Mutating a minibinder against a HicB-like antitoxin domain

The target is the HicB-like antitoxin of toxin-antitoxin system domain-containing protein from Candidatus Dependentiae.

Target sequence: MKNKNLKYYLDLPWTYILQEDIDNKGKKIYILSVNELPGVKTDAYSREEAFEEIKDALRAAIELYIKMGDRIPEPKKMSAKKFKGNITYRTTQERHNQLADEAKKRKIPINKLIDEIIGNALSTSNYHNIKRK

Starting binder sequence: RRPVRFYYIVSNGRLFVVTAQGFAMELENDREVRAAQDVERRARREGLTEEEAERELREALDRLR

Structure prediction before any mutation:
Amino acid sequence: MKNKNLKYYLDLPWTYILQEDIDNKGKKIYILSVNELPGVKTDAYSREEAFEEIKDALRAAIELYIKMGDRIPEPKKMSAKKFKGNITYRTTQERHNQLADEAKKRKIPINKLIDEIIGNALSTSNYHNIKRK
Amino acid sequence: RRPVRFYYIVSNGRLFVVTAQGFAMELENDREVRAAQDVERRARREGLTEEEAERELREALDRLR
């Protein structure tokens, strides 16, 4: 039976939302909150301070929830997230030219070529695990 | 090195003021919320410890109850 203590919750992959705003004196302020726990938020005049404060606020909230027996919603694990398939690829000019030339040779869009290369590599990595004799 | 901060957390429909060191006290109405906010502002301005800020808050709430 697993014990869900403070350490368990603090190690979960919480999503932090940073918002920039202006305070009532015209100074830039940073508001940081926890997506899965909307009541857990803080503000500060620097990003670094805001991240320190939100970790303290999260710890304090979790300790309270445990003490009070409140249910604590958990963030989704990384494997449960739905990715939209948009990837930013940054590479050298030389590699980009190689991909463009090959895509032109095959008469397909460069992103389709990239997808074929990656797909083949991923399938090949599974191939050797199936061999039996 | 870190100034005192109060966090306002709802648990089981009840509002609490809490600190990073684990101090927690229920706030029962808007007057008590404003008193806690006033204590926090003064504690940060004057550099009070969490223990000093906790004491100031207990005294302020006692005056309201």

All structures and binding effects described here are predicted by computation, and none has been measured.

The first step, V18A in the binder's second strand, gives a large predicted loss. Valine rests against the target's A60, which alanine hardly reaches. Binder I9 picks up A60 and N12 gains a hydrogen bond to target D70, but S11 and N12 lose their hold on target M68 and N12 loses its backbone bond to D70. The smaller side chain probably leaves this hydrophobic patch underfilled.

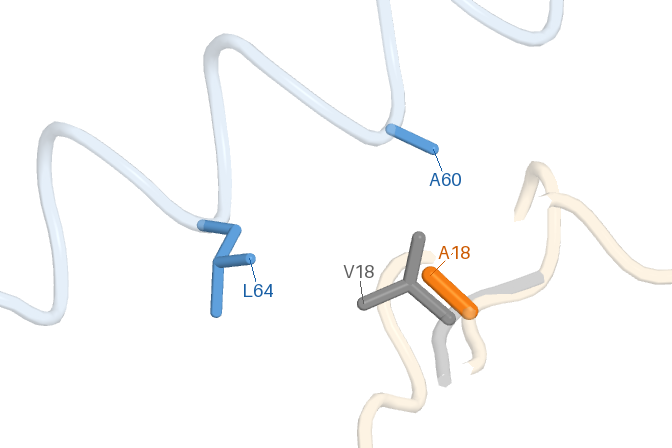
V18A beside target A60 and L64, with the old side chain gray, the new one orange and target residues blue. Throughout, dashed lines are the polar contacts of just the one model drawn; a bond that most other predictions lack is treated as absent in the text.

With R44Y, in the first helix, the binder is predicted to bind worse. The arginine only grazes target E49, and tyrosine makes no lasting contact. So marginal a contact explains little, though a positive charge may be useful near this acidic residue.

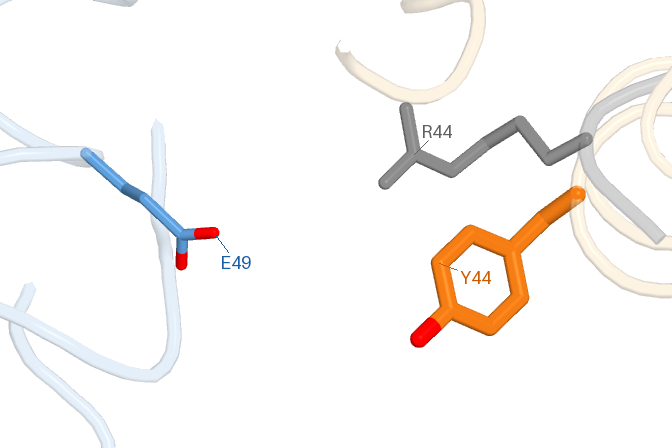
R44Y with target E49.

Combining R5H, Y7A and A24D brings a large predicted loss, and the binder can no longer be placed reliably. In the parent sequence, loop residue R5 forms salt bridges with target D43 and E53 and hydrogen bonds to T42 and the D43 backbone. Y7, in the first strand, bonds to target E53 and lies against D56 and A57, while A24, in the third strand, just brushes target L64. Charge and bulk both change, so the loss cannot be assigned to one mutation.

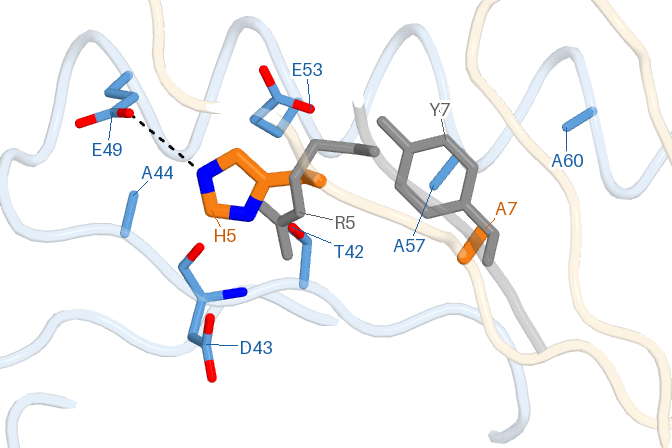
R5H and Y7A among target T42, D43, E53 and A57.

A24S on its own is predicted to bind better. Where alanine was only loosely near target L64, serine makes a hydrogen bond to target K67. A small hydroxyl plausibly suits this border between hydrophobic and charged surface. The mutation enters the parent sequence.

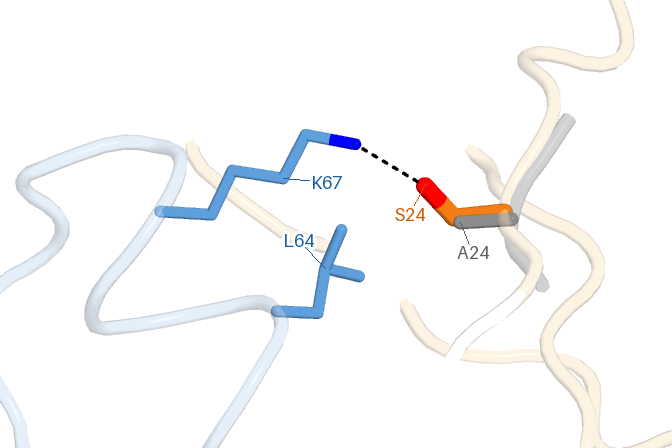
A24S with target L64 and K67.

Next comes F16Y in the second strand, a predicted loss. Both rings lie against target L64 and M68, so the contacts alone do not account for it. Perhaps the added hydroxyl gives up water without finding a partner among these nonpolar side chains.

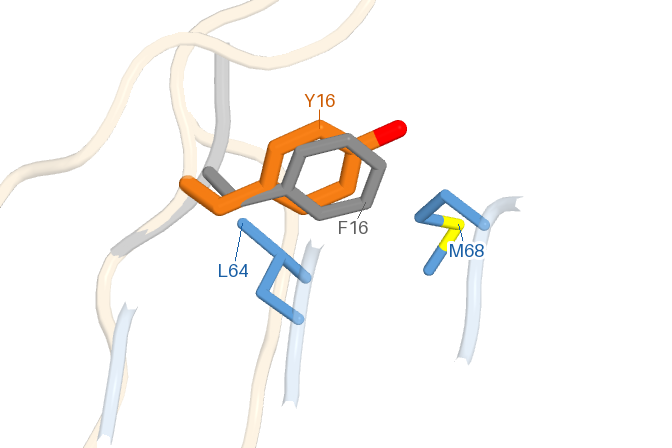
F16Y beside target L64 and M68.

Y7F leaves predicted binding about the same. The hydrogen bond to target E53 goes, while the ring stays against D56 and A57, suggesting that the ring matters more than its hydroxyl. The parent sequence keeps tyrosine.

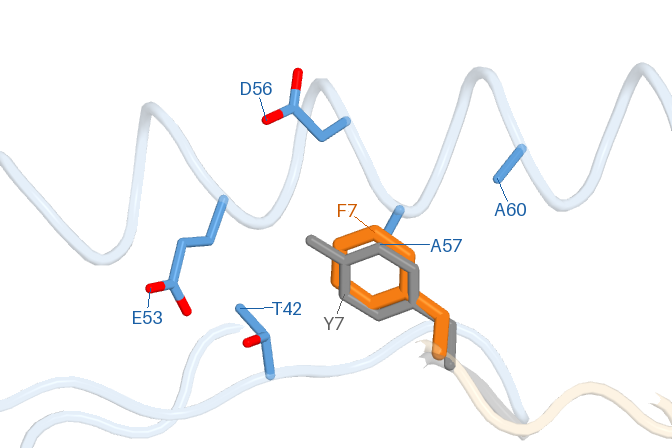
Y7F with target E53, D56 and A57.

When R2H and R5H accompany Y7F, the binder is predicted to bind far worse. Loop residue R2 had salt bridges to target E52 and D56, and histidine holds no steady contact there. H5 only skims target T42 and E53, without arginine's bonds, and binder V18 slips off target L64. F7 keeps its ring contacts. Since Y7F alone was neutral, the likely cause is replacing the arginines with shorter, mostly uncharged side chains, though their shares cannot be separated.

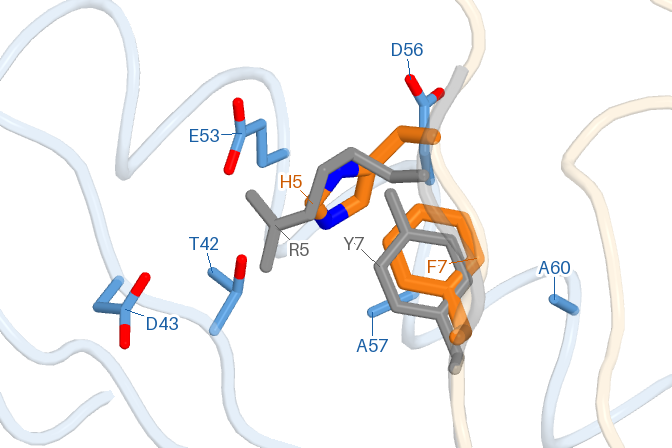
Y7F and R5H near target T42, D43, E53, D56 and A57.

N12D, in the loop after the first strand, produces a large predicted loss and leaves the binder's position uncertain. Asparagine donates a hydrogen bond to the backbone of target M68 and sits against D70, to which its own backbone also bonds. Aspartate's side chain cannot act as that donor, and its charge would probably repel D70.

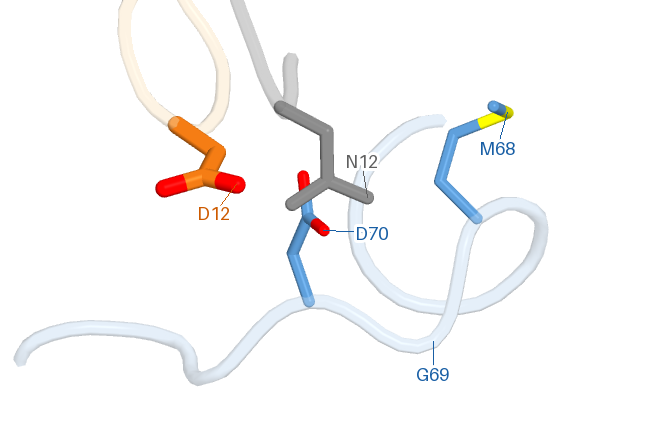
N12D with target M68, G69 and D70.

The binder carrying Y7E is predicted to bind much worse, with no dependable placement on the target. Glutamate removes the ring that covered target D56 and A57 and brings a negative charge toward E53 and D56. Given that phenylalanine was tolerated, lost packing and repulsion are both reasonable explanations.

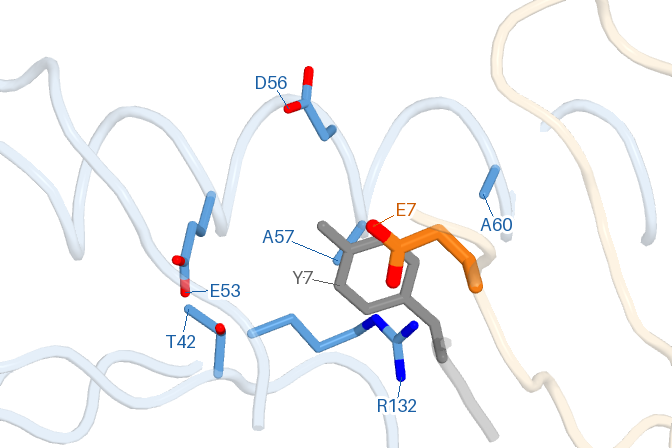
Y7E near target E53, D56 and A57.

V18F yields a predicted gain. Valine touched target A60 and L64, and phenylalanine covers A61 as well. The first strand's contacts rearrange: binder Y7 gives up E53 and D56 and meets target K41, I9 leaves A61, and Y8 settles against target G39 with a backbone-to-backbone hydrogen bond. The small alanines on the target helix seem to leave room for a ring, consistent with the loss on shrinking this position. F18 is carried forward.

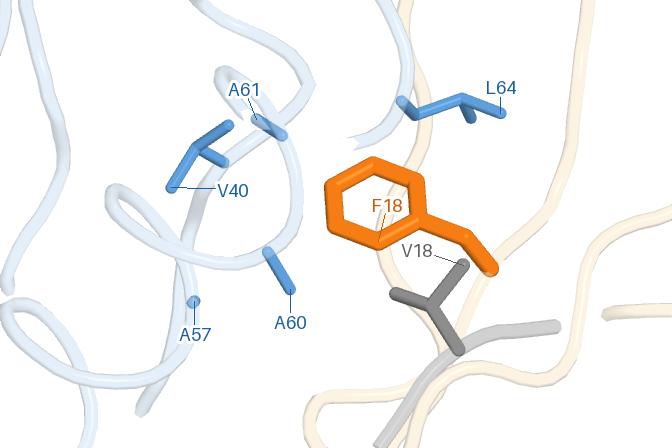
V18F with target V40, A57, A60, A61 and L64.

The next step combines P3L in the N-terminal loop with V17A and T19S in the second strand, and the result is predicted to bind better. Positions 3 and 17 have no stable target contact before or after, and position 19 stays at the fringe of target A60. The contacts do not explain the gain, and no single mutation can be credited. All three join the parent sequence.

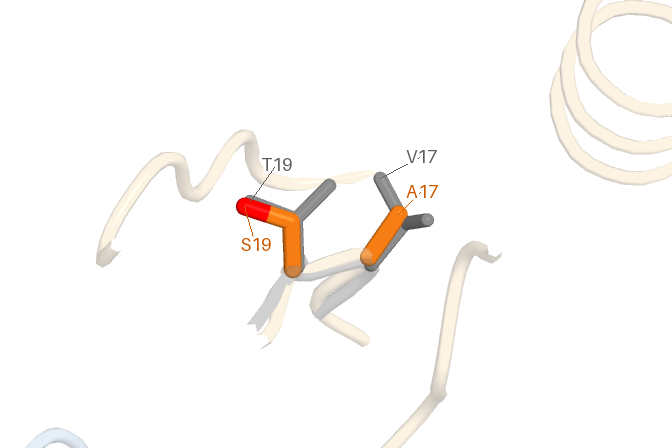
T19S and V17A, with no target residue close enough to be drawn.

A predicted loss follows V10E in the first strand. Valine and glutamate make the same backbone hydrogen bond to target Y65, so the contacts offer no reason. Valine's stronger preference for a strand may help hold the binder in shape.

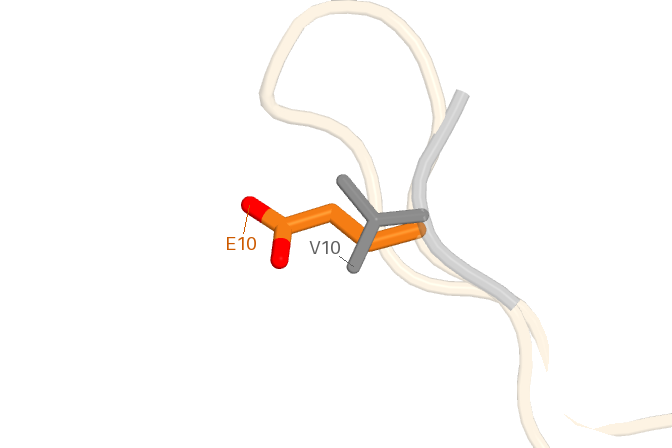
V10E, with no target residue near enough to be shown.

Together, R2M, F18W and A20H give a large predicted loss, and no trustworthy complex emerges. Methionine cannot keep R2's salt bridge to target D56. Tryptophan must fit where F18 meets target A60, A61 and L64, and histidine adds bulk where loop residue A20 lies against target D56 and bonds through its backbone to R59. Lost charge or crowding could each be responsible.

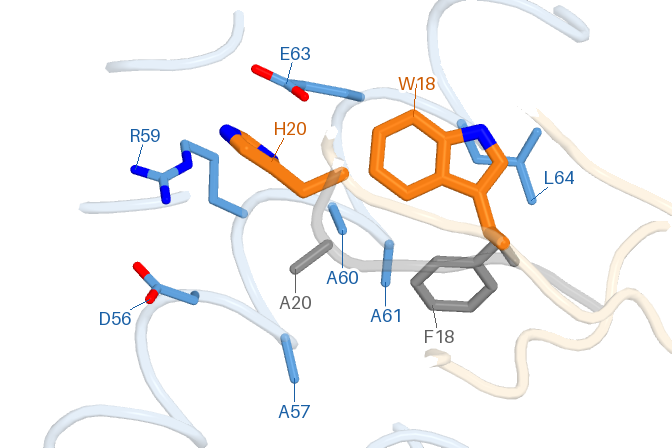
F18W and A20H with target D56, R59, A60, A61 and L64.

The combination of Y7H, Y8W and F16I is predicted to bind far worse, and its docking is unresolved. In the parent sequence, Y7 rests on target K41 and A57, Y8 pairs with the G39 backbone, and F16 covers M68. Reshaping all these aromatic side chains may disturb how the strands meet the target, but the step does not isolate a cause.

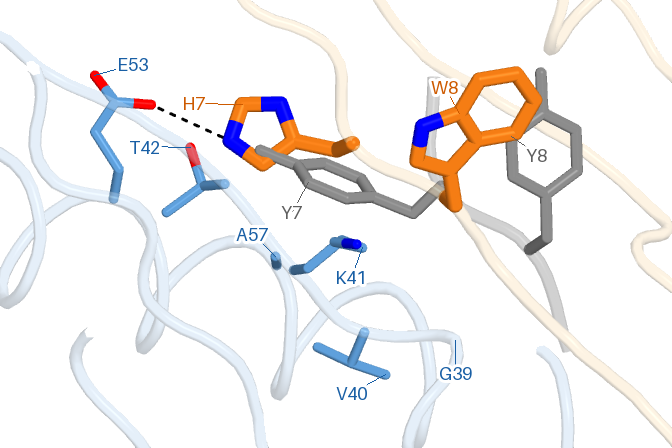
Y7H and Y8W near target G39, K41 and A57.

For R5K with Y7H and F18Q, the predicted loss is large, again without a reliable binding position. Lysine keeps the charge but lacks the branched guanidinium with which R5 engages target T42, D43 and E53. Histidine offers target K41 and A57 a smaller ring, and glutamine brings a polar group to A60, A61 and L64. Any of these could contribute.

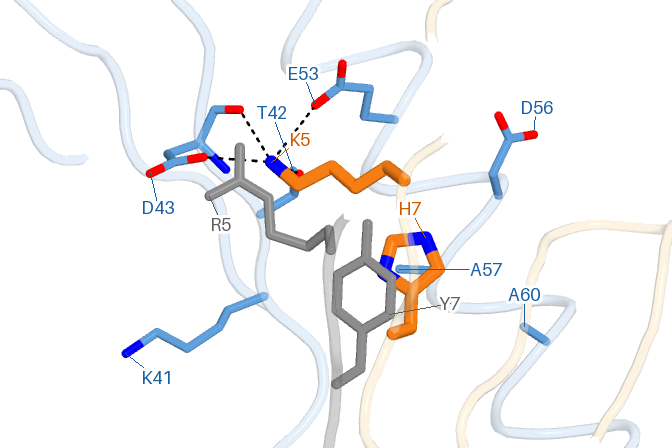
R5K and Y7H with target K41, T42, D43, E53 and A57.

R5Y alone is predicted to bind much worse. Tyrosine keeps a hydrogen bond to the backbone of target D43, but the contacts with T42 and the salt bridges to D43 and E53 disappear. This isolates position 5 and suggests that its charged network matters greatly, in keeping with the losses in every combination that replaced R5.

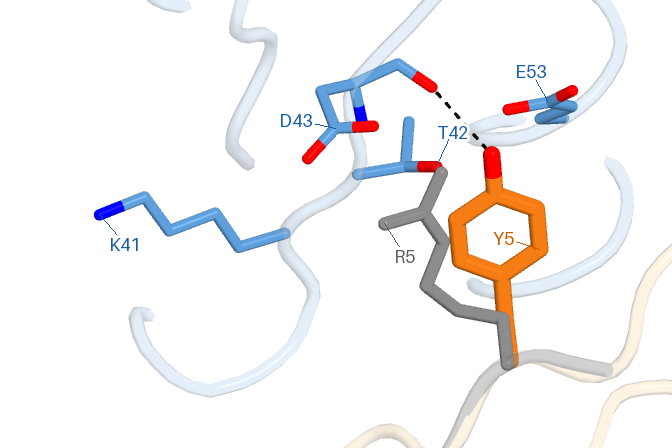
R5Y with target K41, T42, D43 and E53.

The best design carries P3L, V17A, V18F, T19S and A24S. It is predicted to bind far better than the starting binder, and its interface is modelled with confidence.

Final binder sequence: RRLVRFYYIVSNGRLFAFSAQGFSMELENDREVRAAQDVERRARREGLTEEEAERELREALDRLR

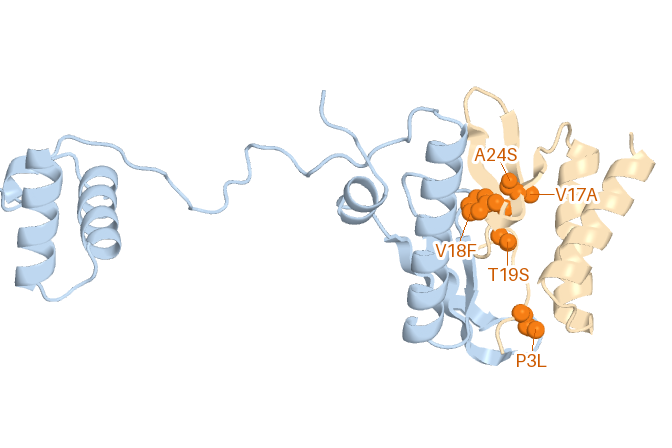
The final complex, with the target pale blue, the binder pale orange and side chains that differ from the start as orange spheres.

Against this target, the predictions favor a binder that covers the hydrophobic helix face and meets the acidic residues beside it with positive charge. On the helix, binder F18 covers target A60, A61 and L64, I9 meets L64 and Y65, and F16 meets M68. Phenylalanine is the favored residue at both 16 and 18. At the acidic end, the predictions favor arginine at binder position 5 for target T42, D43 and E53. R2 pairs with target D56, though it was never changed alone.

Binder position 7 appears to want an aromatic ring, with the hydroxyl dispensable when tested. S11 and N12 supply neutral hydrogen bonds to target D70, and the backbones of Y8, V10 and A20 bond to target G39, Y65 and R59. Serine is favored over alanine at 24, although in the final model it rests on L64 and its bond to K67 is no longer seen. The predictions argue against acidic residues at binder positions 7, 10 and 12, against shrinking 18 or adding a hydroxyl at 16, and against giving up R5 or trading R44 for tyrosine.